Substitutions in a minibinder against the C-deglycosylation enzyme beta subunit

The target is the beta subunit of a bacterial C-deglycosylation enzyme: MLEKPCIQSRGFKNVEREGEIVGFQVNIRSLYYRGLWLSQLRPATVTVNGETYLVEQITWTINGVTYTQSEMAELGDVHWGLLEPATLTVAKEGGLESGSHEIEVNYTYSCSYFPPVADTVLGGTHKRTLILV

The starting binder is: QTLEEIFEQVLEPALSYAAENGLSEEEVRRDVREFFDYVEDYGDDYYFGMNFYKNRNGRYVLDLYFGDDDDLYASFEYDQ

Here is the predicted structure of the unmutated complex.
Amino acid sequence: MLEKPCIQSRGFKNVEREGEIVGFQVNIRSLYYRGLWLSQLRPATVTVNGETYLVEQITWTINGVTYTQSEMAELGDVHWGLLEPATLTVAKEGGLESGSHEIEVNYTYSCSYFPPVADTVLGGTHKRTLILV
Amino acid sequence: QTLEEIFEQVLEPALSYAAENGLSEEEVRRDVREFFDYVEDYGDDYYFGMNFYKNRNGRYVLDLYFGDDDDLYASFEYDQ
Repeated sequence: MLEKPCIQSRGFKNVEREGEIVGFQVNIRSLYYRGLWLSQLRPATVTVNGETYLVEQITWTINGVTYTQSEMAELGDVHWGLLEPATLTVAKEGGLESGSHEIEVNYTYSCSYFPPVADTVLGGTHKRTLILV
Repeated sequence: QTLEEIFEQVLEPALSYAAENGLSEEEVRRDVREFFDYVEDYGDDYYFGMNFYKNRNGRYVLDLYFGDDDDLYASFEYDQ
């Protein structure tokens, strides 16, 4: 049975600011049925065609609000729910060329309500080929 | 961006993966074409995704996705 992937086909595009392409974005789905508080997330990385972008180059947009990954680490009262999209925006002057791209998104999260010694980190890498038009 | 242009953009990496892994390029081309034959035009935007990989059981799997929320999909398996 084929489940919907973490990385979405919709929304993969270059990002413009003031008429210039300053990066690209990719949408991801939360796959954890309870959802996640932002402070549960570990910093994500994005890799495109084997080139990995740094955690500082990536922002998250959830419910119309954009966060740096360092800001997210401090947010225990903001929730990213099951099936809600998050947009990862990657800073890259000039963005990506049109055509196919192999996209990897790695993110992990703590889902433990136990003491730190029992904390469990889940998640990992999701990989997909998408078409930039 | 025509559907045929997108088909070629999906087909190229799929055939490359098949060649790298000793899979039948002819079968992959047929399966990708079959998927695109069932895909309807959805107005102005086409959203396609693909995964081609070797699963945990050692089988090669091509997953193809189409649509605004990846709602239309197909999965094909191959042997070397």

Every structure and binding outcome described here is computed, not measured.

The first step makes Val10→Trp, Phe48→Leu and Asn51→Trp in the binder. Val10 rests against target Ile131, Phe48 grazes the same area, and Asn51 hydrogen-bonds to the backbone of target Lys127. For this trio, predicted binding is lower. The variant cannot be placed reliably, perhaps because the tryptophans crowd the interface. The starting design remains the baseline, which only an improved variant replaces.

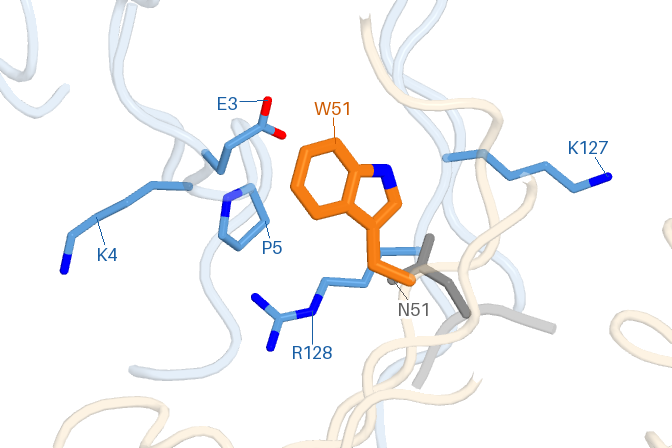
Asn51→Trp near target Lys127 and Arg128, with the old side chain gray, the new one orange and target residues blue. Throughout, dashed lines are the polar contacts of just the one model drawn; only those that persist from model to model count as bonds in the text.

Next come Tyr17→Phe in the binder's first helix and Leu72→Ala in a loop. Neither original residue touches the target consistently. Predicted affinity is compromised. The binding geometry becomes uncertain, and direct contacts do not explain why.

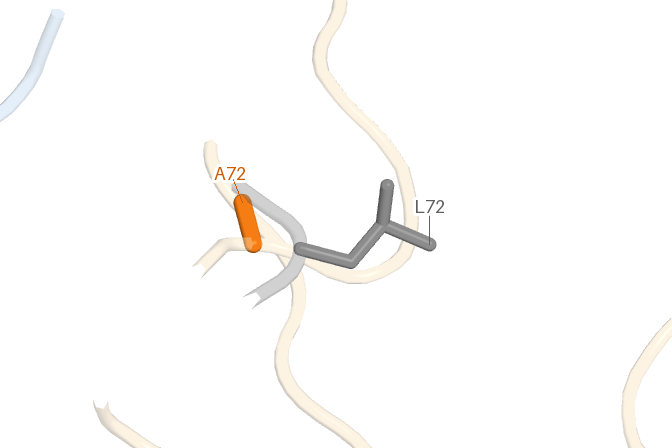
Leu72→Ala, with no target residue near enough to draw.

Met50→Gln alters the binder's first strand, where methionine lies against target Thr129 and shares a backbone hydrogen bond with it. Modelled binding worsens, and no dependable complex emerges. Glutamine is similar in length but polar, so the position probably needs a hydrophobic side chain.

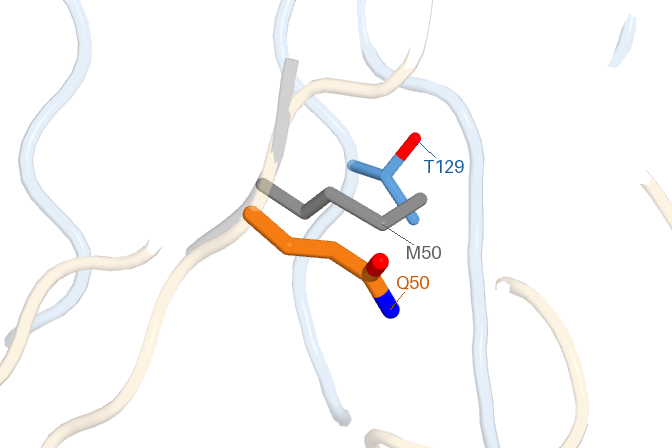
Met50→Gln beside target Thr129.

The next step combines Gln1→Val, Asp70→His and Tyr73→Phe. Gln1 touches target Val133, Asp70 bonds to target Ser9, Arg29 and Arg128, and Tyr73 hydrogen-bonds to the backbone of target Leu2. The combination is predicted to destabilize the complex. No clear arrangement results, possibly because histidine cannot replace the aspartate's salt bridges to the arginines.

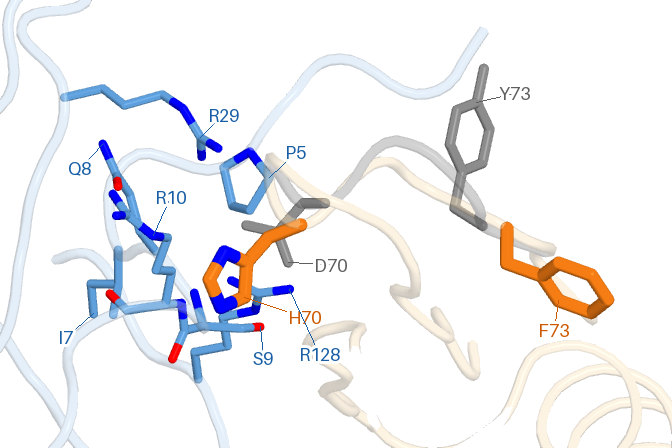
Asp70→His and Tyr73→Phe, overlaid on the earlier pose, near target Ser9, Arg29 and Arg128.

Gln9→Met changes a helix residue touching target Ile131, while Asn51→Asp changes the strand residue bonded to target Lys127. For this pair, predicted binding is higher. Met9 contacts target Gly99 as well as Ile131, and Asp51 forms a salt bridge with target Arg128. Binder Pro13 and Met50 gain contacts, while Asp63 and Tyr65 draw away from target Leu2. Nonpolar packing and charge pairing may both contribute, and both substitutions enter the baseline.

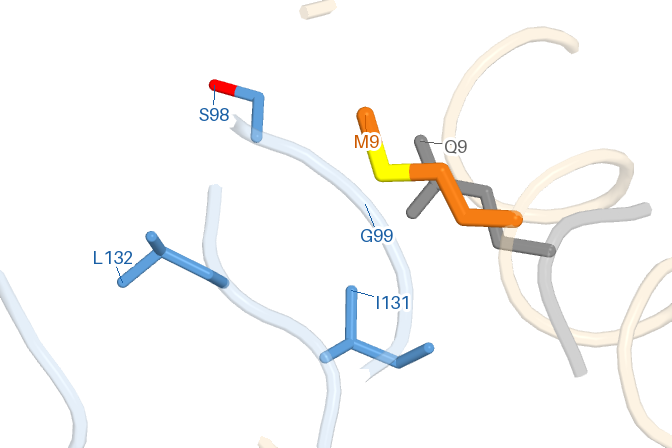
Gln9→Met near target Ser98, Gly99 and Ile131.

Gly43→Glu and Leu72→Pro, at loop positions without steady target contact, accompany Phe48→Ile, at a strand position resting on target Ile131. Predicted affinity is improved. Ile48 keeps that contact and adds a backbone hydrogen bond to the same residue, although binder Met50 and Phe52 lose their packing against target Thr129. Beta-branched isoleucine favors an extended backbone and may help the strands pair. The loop residues remain off the interface but could also contribute. All three substitutions are carried forward.

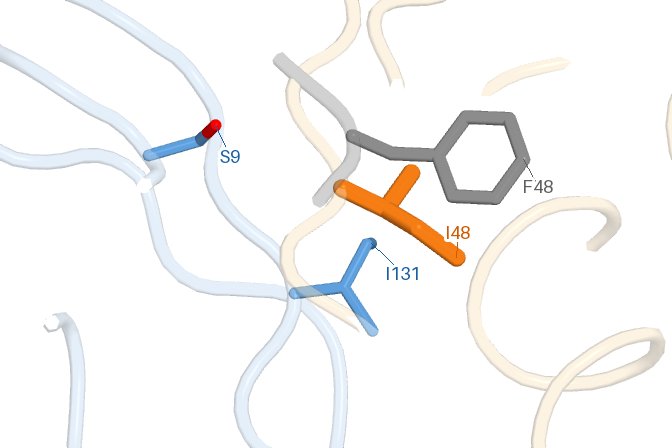
Phe48→Ile near target Ser9 and Ile131.

Met9→Gly and Tyr65→Phe follow. Met9 now spans target Ser98, Gly99 and Ile131, and Tyr65, on the second strand, leans on target Arg128. Modelled binding worsens sharply, leaving no trustworthy placement. Glycine removes the side chain and may loosen the helix, though the lost tyrosine hydroxyl could matter too.

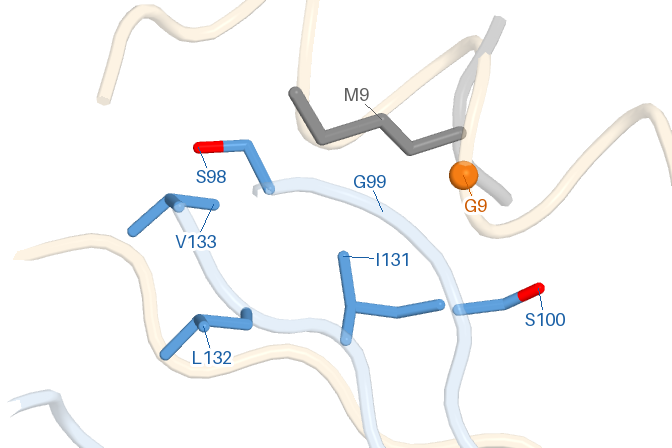
Met9→Gly, overlaid on the earlier pose, near target Ser98, Gly99 and Ile131.

Ile48→Leu and Asp51→Leu change the strand residues paired with target Ile131 and Arg128, respectively. Together they are predicted to destabilize the complex greatly, and its geometry is unresolved. Leucine offers neither beta branching nor a negative charge, and either loss could be responsible.

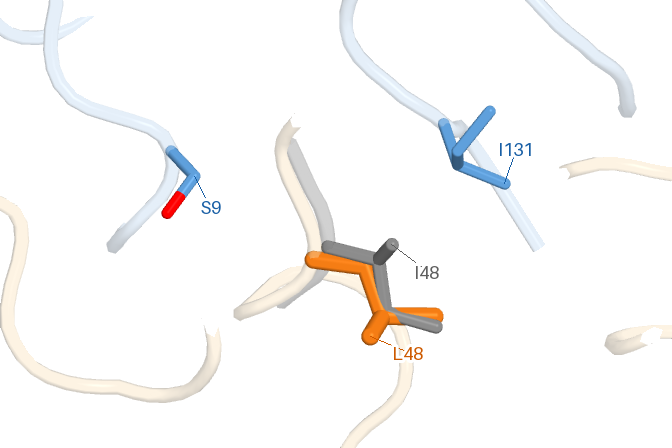
Ile48→Leu near target Ser9 and Ile131.

Asp63→Ala replaces a second-strand residue that only brushes target Met1. For this substitution, predicted binding is much higher. Alanine makes no lasting target contact, yet binder Met50 and Phe52 regain their packing against target Thr129. The benefit appears indirect: removing an unpaired charge may let the sheet settle against the target. Ala63 joins the baseline.

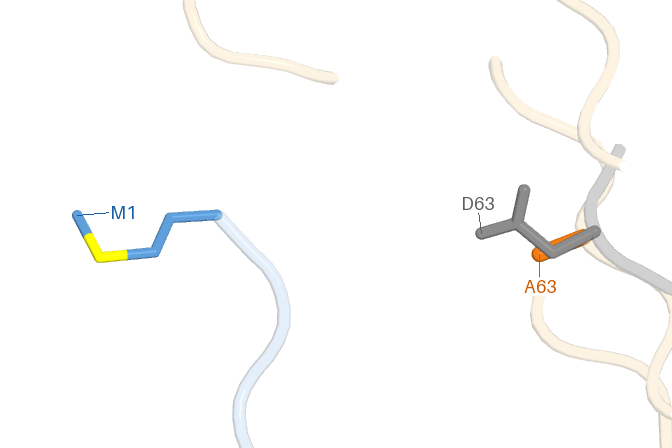
Asp63→Ala near target Met1.

The next step makes Tyr46→Lys, Tyr47→Phe and Tyr53→Gln. In a binder loop, Tyr46 skims target Val133 and Tyr47 covers target Ser9, Arg10 and Gly11; on the first strand, Tyr53 meets target Leu2. Predicted affinity is severely compromised. Gln53 retains its contact, but Lys46 has no steady partner and Phe47 loses target Gly11. The backbone hydrogen bonds of binder Ile48 and Met50 also vanish, suggesting that at least one tyrosine helps align the strand.

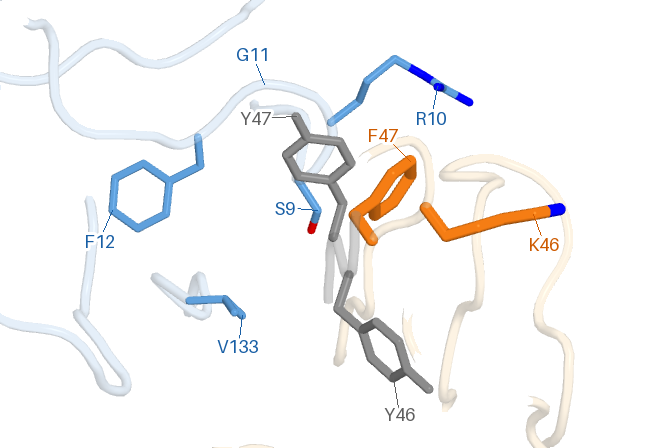
Tyr47→Phe and Tyr46→Lys near target Ser9, Arg10, Gly11 and Val133.

Ile6→Ser and Glu12→Leu in the helix are combined with Asp70→Ile. Ile6 contacts target Val133, Glu12 just reaches target Ser100, and Asp70 pairs with target Arg29. Modelled binding worsens greatly, with no reliable docking. Losing a hydrophobic contact and a salt bridge together is a plausible cause.

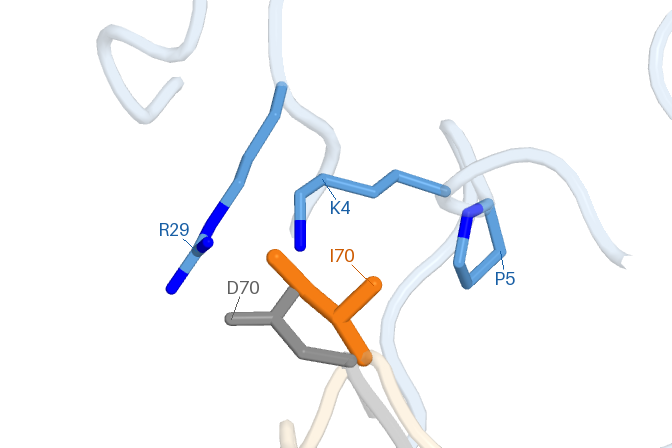
Asp70→Ile, overlaid on the earlier pose, near target Lys4, Pro5 and Arg29.

Met9→Gln restores the original residue opposite target Ser98, Gly99 and Ile131, while Arg56→Tyr changes a loop residue with no regular target partner. The pair is predicted to destabilize the complex strongly. Gln9 keeps only target Gly99, Tyr56 stays unengaged, and binder Gln1 and Phe52 lose contacts. This fits a preference for methionine at position 9 without isolating it.

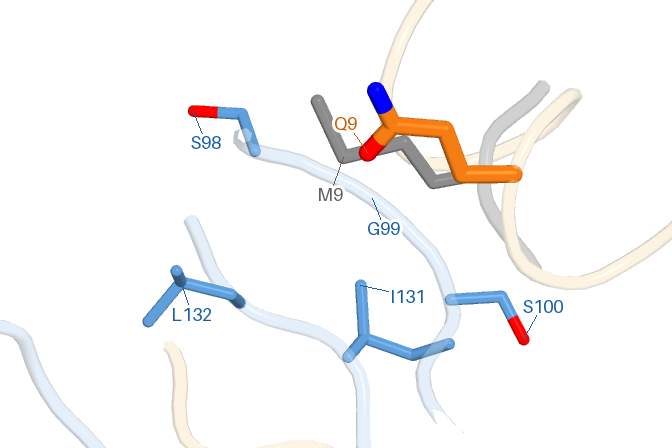
Met9→Gln near target Ser98, Gly99 and Ile131.

Met50→Asn comes next, with Arg56→Trp. Met50 lies across target Thr129 and Ile131, whereas Arg56 is off the interface. For this pair, predicted binding is much lower. Asn50 keeps the backbone bond and contact with target Thr129 but loses Ile131, Trp56 finds no partner, and binder Phe52 leaves target Thr129. Short, polar asparagine probably covers this surface poorly.

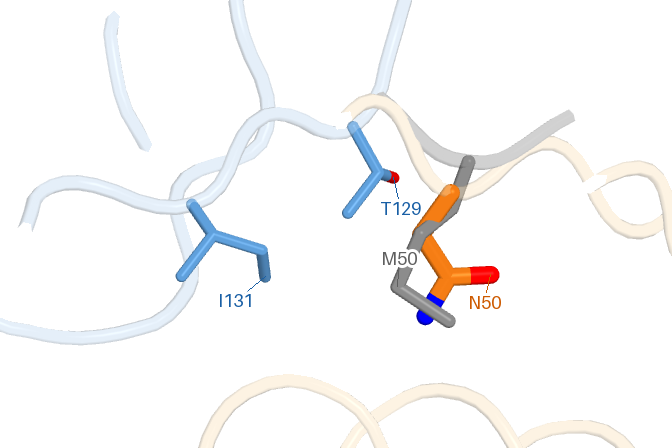
Met50→Asn near target Thr129 and Ile131.

Met50→Asn is then made alone, again opposite target Thr129 and Ile131. Predicted affinity is heavily compromised, and this time the binder's position is uncertain. The substitution thus does harm without Trp56 and, like glutamine earlier, points to a need for nonpolar bulk.

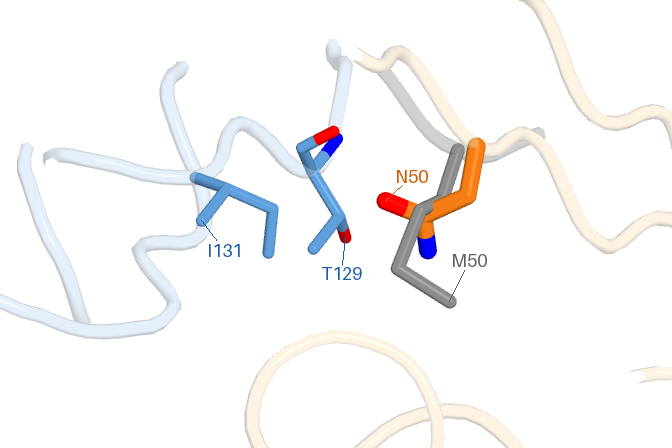
Met50→Asn beside target Thr129 and Ile131.

Asp51→Gln changes the residue that forms a salt bridge with target Arg128. Modelled binding worsens markedly. Gln51 merely grazes target Leu2, and binder Pro13 and Phe52 lose contact with target Thr129. Since a polar amide does not suffice, the negative charge likely matters.

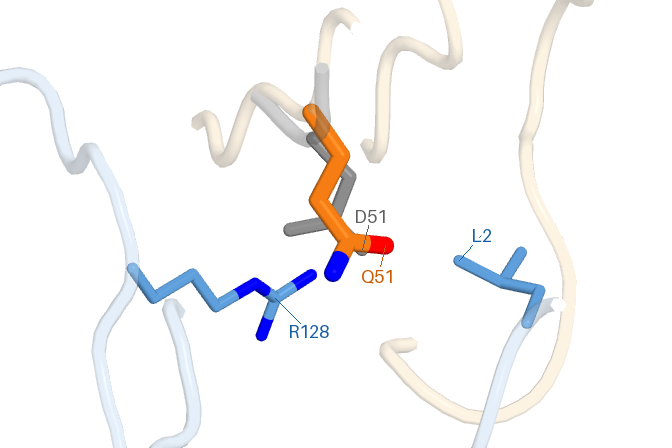
Asp51→Gln near target Leu2 and Arg128.

Arg56→Lys and Pro72→Ala alter loop residues that lack persistent target contacts. They are predicted to destabilize the complex substantially. Neither new residue engages the target. Binder Asp68 and Asp69 gain salt bridges, while Met9, Tyr47 and Asp69 lose some packing. The contacts leave the cause unclear, although proline may help hold its loop in shape.

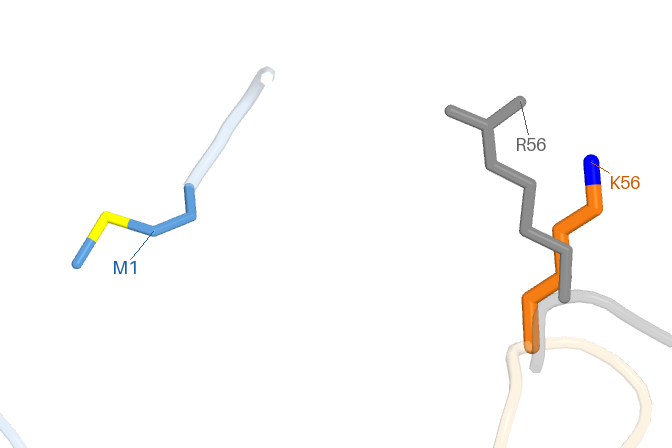
Arg56→Lys near target Met1.

The best design overall carries Gln9→Met, Gly43→Glu, Phe48→Ile, Asn51→Asp, Asp63→Ala and Leu72→Pro. Its interface is modelled with confidence, and it is predicted to bind far better than the start: QTLEEIFEMVLEPALSYAAENGLSEEEVRRDVREFFDYVEDYEDDYYIGMDFYKNRNGRYVLALYFGDDDDPYASFEYDQ

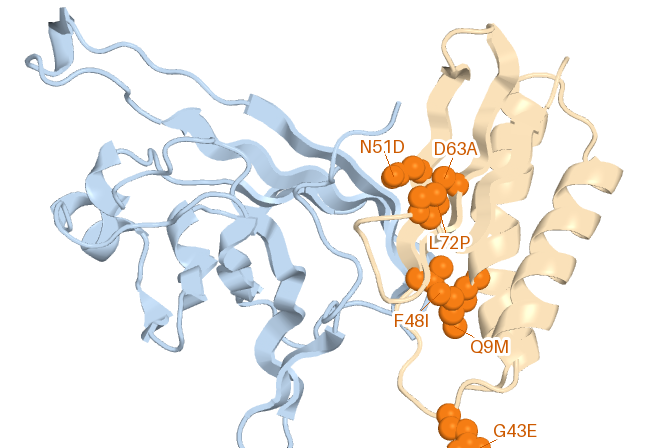
The whole final complex, with the target pale blue, the binder pale orange and substituted side chains as orange spheres.

The predictions favor a binder strand whose backbone pairs with target Thr129 and Ile131, with isoleucine at binder position 48, hydrophobic methionine at 50 and aspartate at 51 facing target Arg128. Nonpolar helix residues Ile6, Met9, Val10 and Pro13 cover the neighboring target surface, around Gly99, Ile131 and Val133. Binder Tyr47 lies along the target loop from Ser9 to Gly11, and acidic Asp69 and Asp70 meet target Arg128 and Arg29. Single substitutions give the clearest guidance: avoid polar amides at binder position 50, keep the charge at 51, and prefer alanine to aspartate at 63. Grouped substitutions argue more tentatively against replacing Met9, Asp70 or Pro72, or stripping the tyrosines around the pairing strand.